Student: The target is PhnH, a phosphonate C-P lyase system protein from Burkholderiales: MNTTALADLAPGLADPVHDAQQVFRRLLDAMSRPGRLQSLDDAAVRVDPPAGLGAATAAVLLTVADPDLRVWFAPGAHAEALAAWLRFHTGARIADTATEADWLVLAANDARPDVWSEAAIGTDEAPHTAATLLVEVPSLSATPGLRLTGPGIEHHHSLDVGGVGTAFWQERQSREHHFPRGADLVLTCGPLIAALPRSTRIALED

The starting antibody Fv is: VH: EVQLQQPGPVLVKPGPSVKISCKASGFTFTSYYMHWVKQSHGKSLEWIGLVFPDDGFTYYNQQFKGKATLTVDTSSSTAYMDLNSLTSEDSAVYYCTRNLNYSLPFDVWGTGTTVTVSS VL: QIVLTQSPALMAASPGEKVTITCSVSSSGIYFDVHWYQQKSETSPKPWIYGTSNLVSGVPVRFSGSGSGTSYSLTISSMEAEDAATYYCQQTYNFPLTFGGGTKLEIK

Modelled complex:
Amino acid sequence: MNTTALADLAPGLADPVHDAQQVFRRLLDAMSRPGRLQSLDDAAVRVDPPAGLGAATAAVLLTVADPDLRVWFAPGAHAEALAAWLRFHTGARIADTATEADWLVLAANDARPDVWSEAAIGTDEAPHTAATLLVEVPSLSATPGLRLTGPGIEHHHSLDVGGVGTAFWQERQSREHHFPRGADLVLTCGPLIAALPRSTRIALED
Amino acid sequence: EVQLQQPGPVLVKPGPSVKISCKASGFTFTSYYMHWVKQSHGKSLEWIGLVFPDDGFTYYNQQFKGKATLTVDTSSSTAYMDLNSLTSEDSAVYYCTRNLNYSLPFDVWGTGTTVTVSS
Amino acid sequence: QIVLTQSPALMAASPGEKVTITCSVSSSGIYFDVHWYQQKSETSPKPWIYGTSNLVSGVPVRFSGSGSGTSYSLTISSMEAEDAATYYCQQTYNFPLTFGGGTKLEIK
């Protein structure tokens, strides 16, 4: 056992106890009510995000990451800087490949269909080992785009996600039969958070 | 007892490279970020980049990317900075220093190495 | 990049005078902190104040740090000759890590 790995490194938030609790609460609410928008503005959480991240994405990473979490950043102009930043703040491990990661961080332009096959989906015995996709998008709204059904949704719910191609959603939809295995999805836009757990069924709206 | 020892002044010609050492003692070398800082004209301090000795991870200030290369030798507890393509603008005092994470200052500084690039 | 602007660049104070050095930050973050370093002629910088207001062990109690948001300061309640030095503020929150331009404090 590595004694450095046992150290409780402070999360990268300025007031880590209070802010982490508020962000964590918003994540839990988003997961239990899929597709409903949560806002960090309502929680009075403040963060100065590094270049390449919005406020909610940075806050989520600073809350969930620790020395035992493996995080992968999709390649891009900011990936190296973001990995260094997260490592410097949280002690998180940076995965070299998407398949090794607990959390995959992507921009909308990187949300290709093959990401679903690269993400760990857990096993029937240990579905909790599945990966989470954290995708920052240019817009989120409660208007027609995706029709969502399943646990935590009464009847159906609409969510419009900007900047992500239909092939990404079609691939996600085709993988619903893997339940209880599968990757979870967290979407961010500025201060906003929404989640699509693996149990949520999606359909593209007319 | 915690020390970062650097070589004394170095006089070099324009064009080639110079490699500056930073010998650590009195602490667990693999537990701290090692940073390099340039001080020009004895006034301005510029952060060059960092290396984490445990796995050799590096990140650079964009101004120094391609100019500086940061490495470590954990068996000798020594950090290195290589400056290439030397010009008179590289003449400065260079410090190695350490910190534990984003919330803590650079608590121990090397003795500094004055690099003079002759015209 | 977060820019730290120190004021004044140069000042002098008589023994016993109160000294205030400021550091303005381009970032508007609520939980932002700065560190302060003291550098004397021909020596390496020394950590002096960290996390805005915490004195490094061995720093005289006449020193204090304060600030929040975009404005931070280092204060000496009563100037002593040994306090003549150059002082730098620094942020370690976002890359690249940056320093203020320095304030040279001289004794009259």
């Amino acid at each position: 056992m590595n004694t450095t790995a046992l150290a409780d490194l402070a999360p990268g938030l300025a007031d880590p106890v209070h802010d982490a609790q508020q962000v964590f609460r918003r994540l839990l609410d988003a997961m239990s009510r899929p597709g409903r928008l949560q806002s960090l503005d309502d929680a009075a959480v403040r963060v100065d995000p590094p270049a390449g991240l919005g406020a909610a994405t940075a806050a989520v990473l600073l809350t969930v990451a620790d020395p035992d979490l493996r995080v992968w950043f999709a390649p891009g102009a900011h990936a190296e800087a973001l990995a260094a930043w997260l490592r410097f703040h949280t002690g998180a491990r940076i995965a070299d490949t998407a398949t090794e990661a607990d959390w995959l961080v992507l921009a909308a332009n990187d949300a290709r269909p093959d990401v679903w096959s690269e993400a760990a989906i857990g096993t029937d015995e240990a579905p909790h080992t599945a990966a989470t996709l954290l995708v920052e998008v240019p817009s989120l709204s409660a208007t027609p785009g995706l029709r969502l059904t399943g646990p935590g949704i009464e009847h159906h719910h609409s969510l419009d996600v900007g900047g992500v191609g239909t092939a990404f959603w079609q691939e996600r939809q085709s993988r619903e039969h893997h339940f209880p295995r599968g990757a979870d999805l967290v979407l961010t836009c500025g201060p906003l958070i929404a989640a699509l757990p693996r149990s949520t069924r999606i359909a593209l709206e007319d | 007892e915690v020390q970062l020892q650097q070589p004394g002044p170095v006089l070099v010609k324009p064009g080639p490279s110079v490699k500056i050492s930073c010998k650590a003692s009195g602490f667990t070398f693999t537990s701290y970020y090692m940073h390099w800082v340039k001080q020009s004209h004895g006034k301005s301090l510029e952060w060059i980049g960092l290396v984490f000795p445990d796995d050799g991870f590096t990140y650079y200030n964009q101004q120094f990317k391609g100019k500086a290369t940061l490495t470590v030798d954990t068996s000798s507890s020594t950090a290195y900075m290589d400056l290439n393509s030397l010009t008179s603008e590289d003449s400065a005092v260079y410090y190695c220093t350490r910190n534990l994470n984003y919330s803590l200052p650079f608590d121990v500084w090397g003795t500094g190495t004055t690099v003079t690039v002759s015209s | 990049q977060i820019v730290l602007t120190q004021s004044p660049a140069l000042m002098a104070a008589s023994p016993g005078e109160k000294v205030t050095i400021t550091c303005s930050v381009s970032s508007s973050g609520i939980y932002f902190d700065v560190h302060w370093y003291q550098q004397k002629s021909e020596t390496s910088p020394k950590p002096w104040i960290y996390g805005t207001s915490n004195l490094v062990s061995g720093v005289p109690v006449r020193f204090s740090g304060s600030g929040s948001g975009t404005s931070y300061s280092l204060t000496i309640s009563s100037m002593e000759a040994e306090d003549a030095a150059t002082y730098y503020c620094q942020q370690t929150y976002n890359f690249p890590l940056t320093f203020g331009g320095g304030t040279k404090l001289e004794i009259k």

Where do they meet?

Tutor: Mainly along the target's helical stretch from E80 to H89, and at loop residues such as A14, R46 and D48. Antibody residues carry H: or L:, numbered sequentially along each chain, while target residues have no prefix. H:Y33, H:H35, H:N99, H:Y102, L:F95 and L:L97 surround F88, and H:D55 and H:K65 form salt bridges with R87 and E80. All structures and binding effects here are computed, not measured.

Student: What does H:Y59L + L:F95Y do?

Tutor: The modelled interface deteriorates sharply. Originally H:Y59, in CDR-H2, lies against E80, A81 and A84, and L:F95, in CDR-L3, against A84, W85 and F88. The variant has no reliable placement. Losing a ring or putting a hydroxyl in a nonpolar patch could each be responsible.

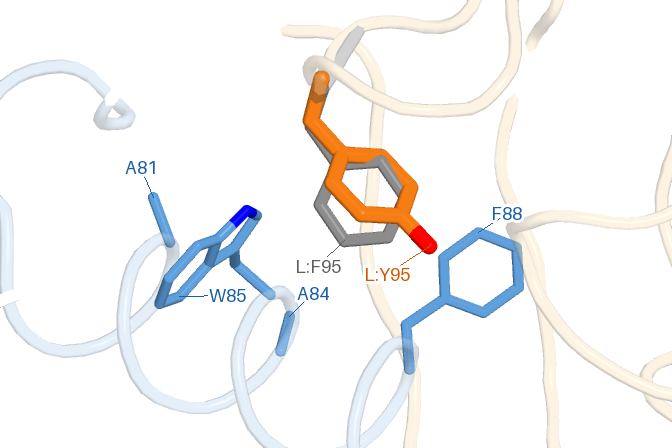
L:F95Y is overlaid on the starting pose near A84, W85 and F88, with the old side chain gray, the new one orange and target residues blue. The close-ups each come from a single predicted structure, whose polar contacts are dashed; the description keeps to bonds found in a majority of the models.

Student: And H:S31D + H:Y33F?

Tutor: This variant ranks higher and becomes the baseline. Both replacements are in CDR-H1, and the pose shifts. H:31 makes no stable contact either way, while H:F33 keeps the tyrosine's contact with F88. That contact apparently needs no hydroxyl, though neither replacement can be credited alone.

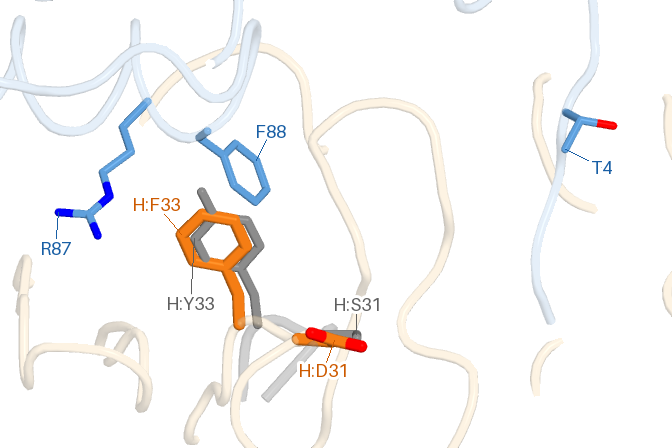
H:S31D + H:Y33F is shown with T4, R87 and F88.

Student: What about L:Y31F, in CDR-L1?

Tutor: It is predicted to bind worse. The baseline tyrosine rests on P16, whereas the phenylalanine meets A14 and R46 in a shifted pose. H:L50 gains contact with F88, and L:Y93 a hydrogen bond to the D48 backbone, so the contacts don't readily explain the decline.

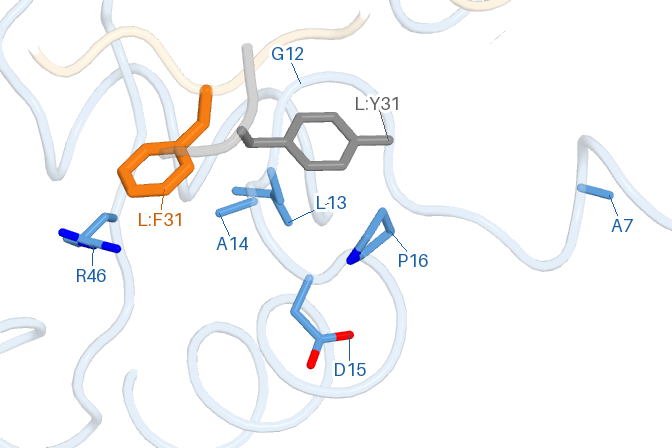
L:Y31F is shown with A14, P16 and R46.

Student: How does H:F52H + H:Y102W fare?

Tutor: It outperforms the baseline in silico and takes its place. In CDR-H2, H:F52 only grazes R87, but the smaller, polar histidine settles against it, as does H:F33 in the shifted pose. In CDR-H3, H:W102 retains the tyrosine's contacts with F88 and H89 and its backbone-to-backbone hydrogen bond with F88. A better fit around R87 or the broader indole ring may account for the gain.

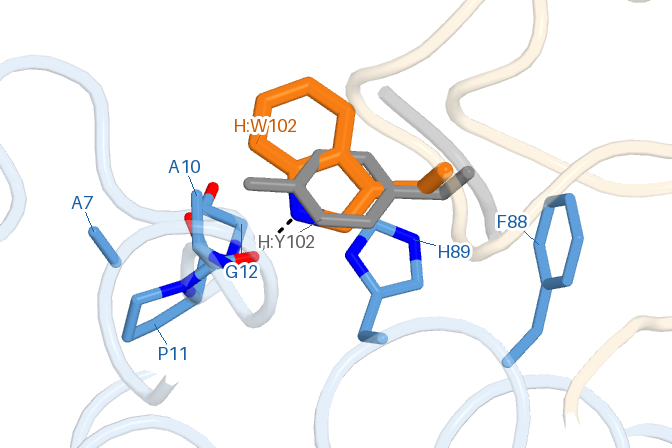
H:Y102W is shown with P11, G12, F88 and H89.

Student: What happens with H:D55T?

Tutor: It is expected to hurt badly. The CDR-H2 aspartate pairs with positively charged R87, and with neutral threonine no dependable pose emerges. As the only replacement, it suggests that this salt bridge is an anchor.

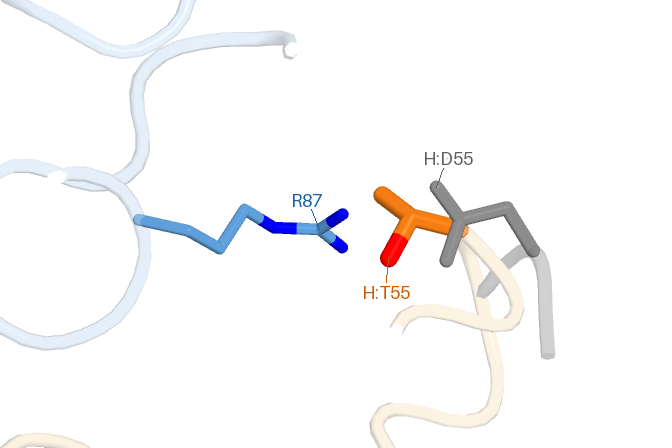
H:D55T is overlaid on the baseline pose beside R87.

Student: And H:H52W?

Tutor: That ranks far lower. Histidine nestles against R87, while tryptophan leaves the binding mode uncertain. Since phenylalanine is also accommodated here, the larger double ring probably exceeds the available room.

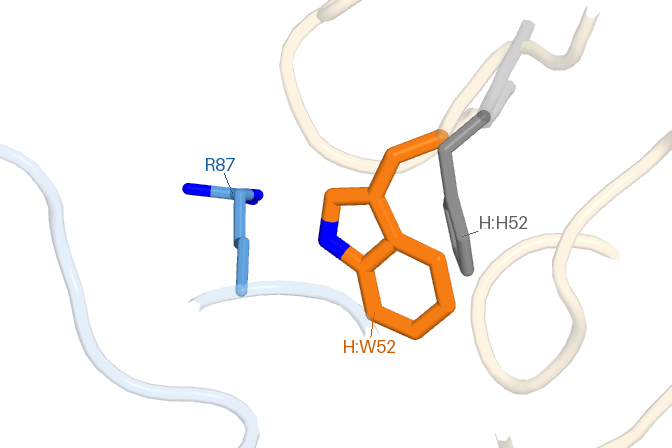
H:H52W is shown beside R87.

Student: What comes of H:D31E + L:Y31N?

Tutor: The ranking is essentially unchanged, so the baseline stays. Neither acid at H:31 holds a contact. L:Y31 now lies against R46, while asparagine merely brushes A14. Neighbouring L:I30 picks up R46, which may compensate.

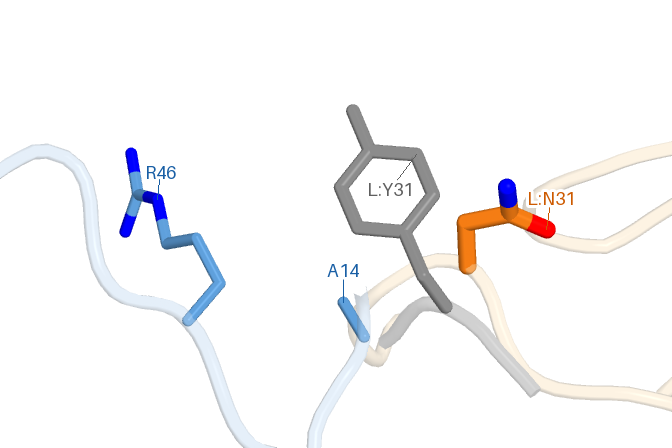
L:Y31N is shown with A14 and R46.

Student: How about H:Y59P + L:Y31F?

Tutor: It underperforms heavily in silico. The baseline tyrosines cover E80, A81 and A84, and R46, respectively, but the variant cannot be placed with confidence. I suspect proline, which removes an aromatic face and constrains the backbone, since L:Y31F alone still gave a defined pose earlier.

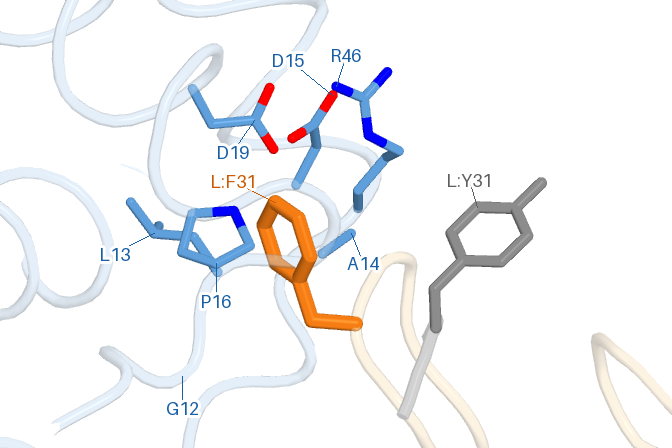
L:Y31F is overlaid on the baseline pose near A14, P16 and R46.

Student: And H:D54L + L:F95Y?

Tutor: Binding is predicted to be much worse. H:D54 sits at the edge of R87 and L:F95 against A84, W85 and F88, and no convincing pose survives their replacement. Both variants containing L:F95Y fare poorly, which casts suspicion on the hydroxyl, but losing negative charge near R87 could also matter.

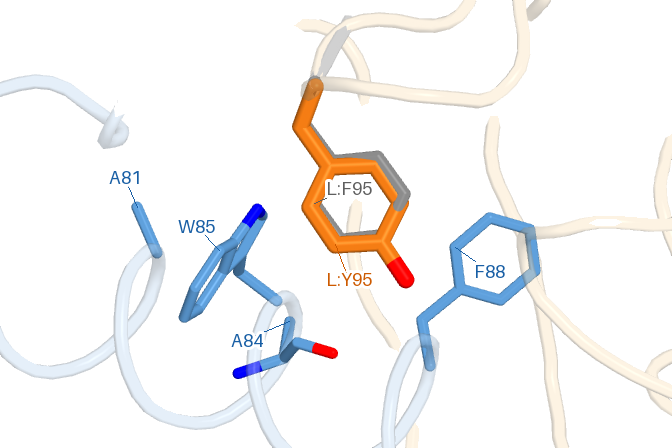
L:F95Y is overlaid on the baseline pose near A84, W85 and F88.

Student: What does H:L100E + L:Y93F change?

Tutor: The variant ranks about level and is not kept. H:100, in CDR-H3, has no lasting contact before or after. In CDR-L3, L:F93 preserves the contacts with D48 and H89 and its backbone hydrogen bonds to W85 and H89, so the hydroxyl seems dispensable in this pose. It also reaches G12, L:I30 meets R46, and L:Y31 hydrogen-bonds to D19 and the R46 backbone, all without net benefit.

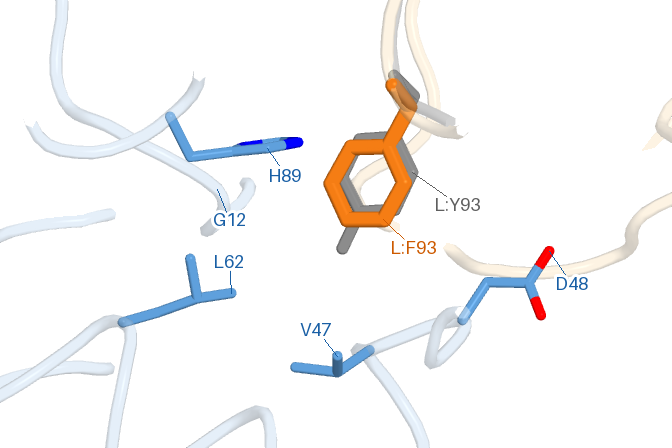
L:Y93F is shown with G12, D48 and H89.

Student: And H:L100D + L:Y31F?

Tutor: It is expected neither to help nor to hurt, and the baseline stands. H:100 again lacks a stable contact. As the pose shifts, L:F31 leaves R46 for G12, L13 and A14, and L:I30 takes over R46. Both backbones hydrogen-bond to D48, and H:D55 gains a salt bridge with R93. However, L:Y93 and L:N94 lose their hydrogen bonds to W85, perhaps cancelling the gains.

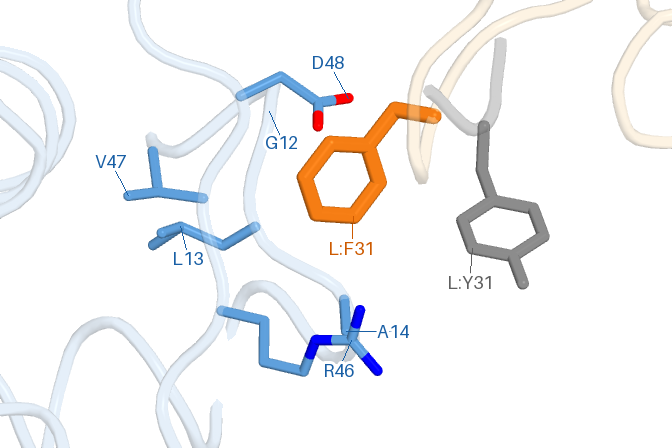
L:Y31F is shown near A14, R46 and D48, with the baseline binder overlaid on the new pose.

Student: What about H:D31G + L:L97T?

Tutor: The modelled interface deteriorates severely. H:31 remains without steady contact, but in CDR-L3 the shorter, polar threonine loses the leucine's hold on F88. The pose moves and the same W85 hydrogen bonds disappear, despite new contacts with R87, A83 and R46. Weaker enclosure of F88 is the likely cause, although glycine could also loosen CDR-H1.

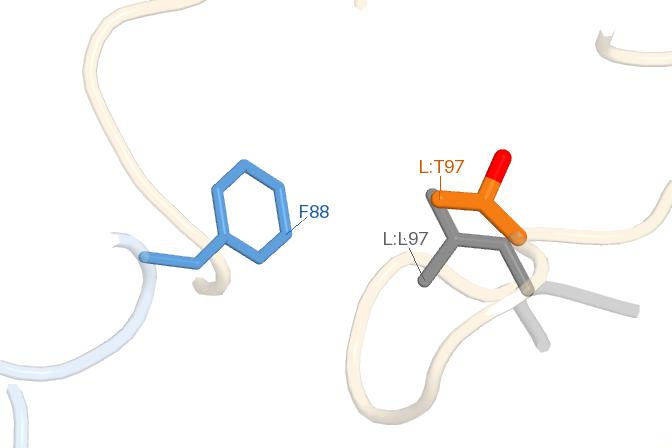
L:L97T is shown beside F88.

Student: And H:D54F + H:D55A?

Tutor: This ranks much lower, with no trustworthy pose. H:D54's light touch on R87 and H:D55's salt bridge both depend on acids that give way to nonpolar side chains. That agrees with H:D55T, but says little about H:54 alone.

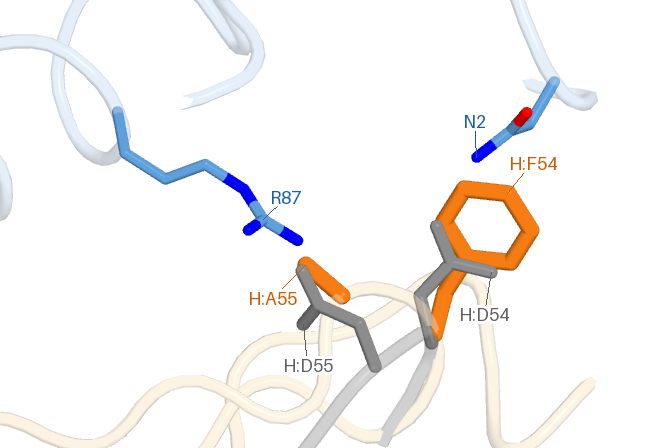
H:D54F + H:D55A is overlaid on the baseline pose near N2 and R87.

Student: What does L:Y31F do alone on the present baseline?

Tutor: Here it is predicted to bind better, and it is kept. Phenylalanine retains the tyrosine's contact with R46, and in a shifted pose the backbones of L:F31 and L:I30 hydrogen-bond to D48. L:Y93 also bonds to D48, and H:H52 to R87. These gains seem to outweigh losing the W85 hydrogen bonds and L:Y93's packing against H89. The same replacement ranked lower before H:F52H + H:Y102W, so its value appears to depend on the surrounding design.

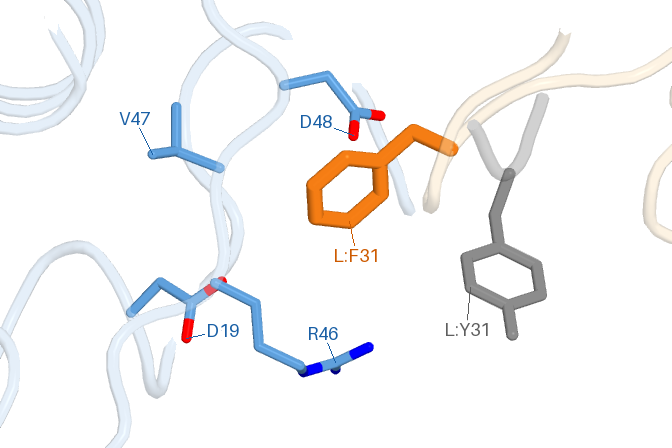
L:Y31F is shown near R46 and D48, with the previous baseline overlaid on the new pose.

Student: Which design comes out best overall?

Tutor: The one carrying H:S31D + H:Y33F + H:F52H + H:Y102W + L:Y31F. It ranks far higher than the start, with moderate confidence in its modelled interface.

Its sequence is: VH: EVQLQQPGPVLVKPGPSVKISCKASGFTFTDYFMHWVKQSHGKSLEWIGLVHPDDGFTYYNQQFKGKATLTVDTSSSTAYMDLNSLTSEDSAVYYCTRNLNWSLPFDVWGTGTTVTVSS VL: QIVLTQSPALMAASPGEKVTITCSVSSSGIFFDVHWYQQKSETSPKPWIYGTSNLVSGVPVRFSGSGSGTSYSLTISSMEAEDAATYYCQQTYNFPLTFGGGTKLEIK

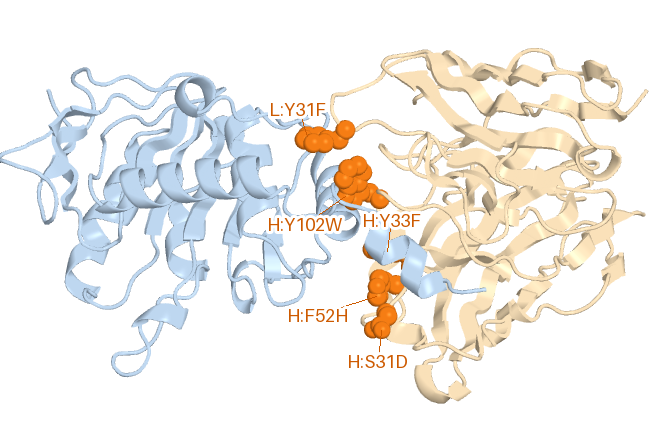
The final complex shows the target in pale blue, the binder in pale orange and the changed side chains as orange spheres.

Student: So what does this target want from a binder?

Tutor: The predictions favor enclosing F88 with aromatic and nonpolar side chains, including H:F33, H:W102, L:F95 and L:L97. Beside R87 they favor the acid H:D55, which together with H:D54 also pairs with R93, and a compact ring such as H:H52. H:Y59 lays an aromatic face over E80, A81 and A84, while H:K65 pairs with E80. CDR-L1 engages R46 and D48, with phenylalanine at L:31 favored only in context. H:31 and H:100 make no steady contact and seem to accept acids.

The clearest things to avoid are neutralizing H:55 and putting tryptophan at H:52. Paired replacements also caution against leucine or proline at H:59, tyrosine at L:95 and threonine at L:97.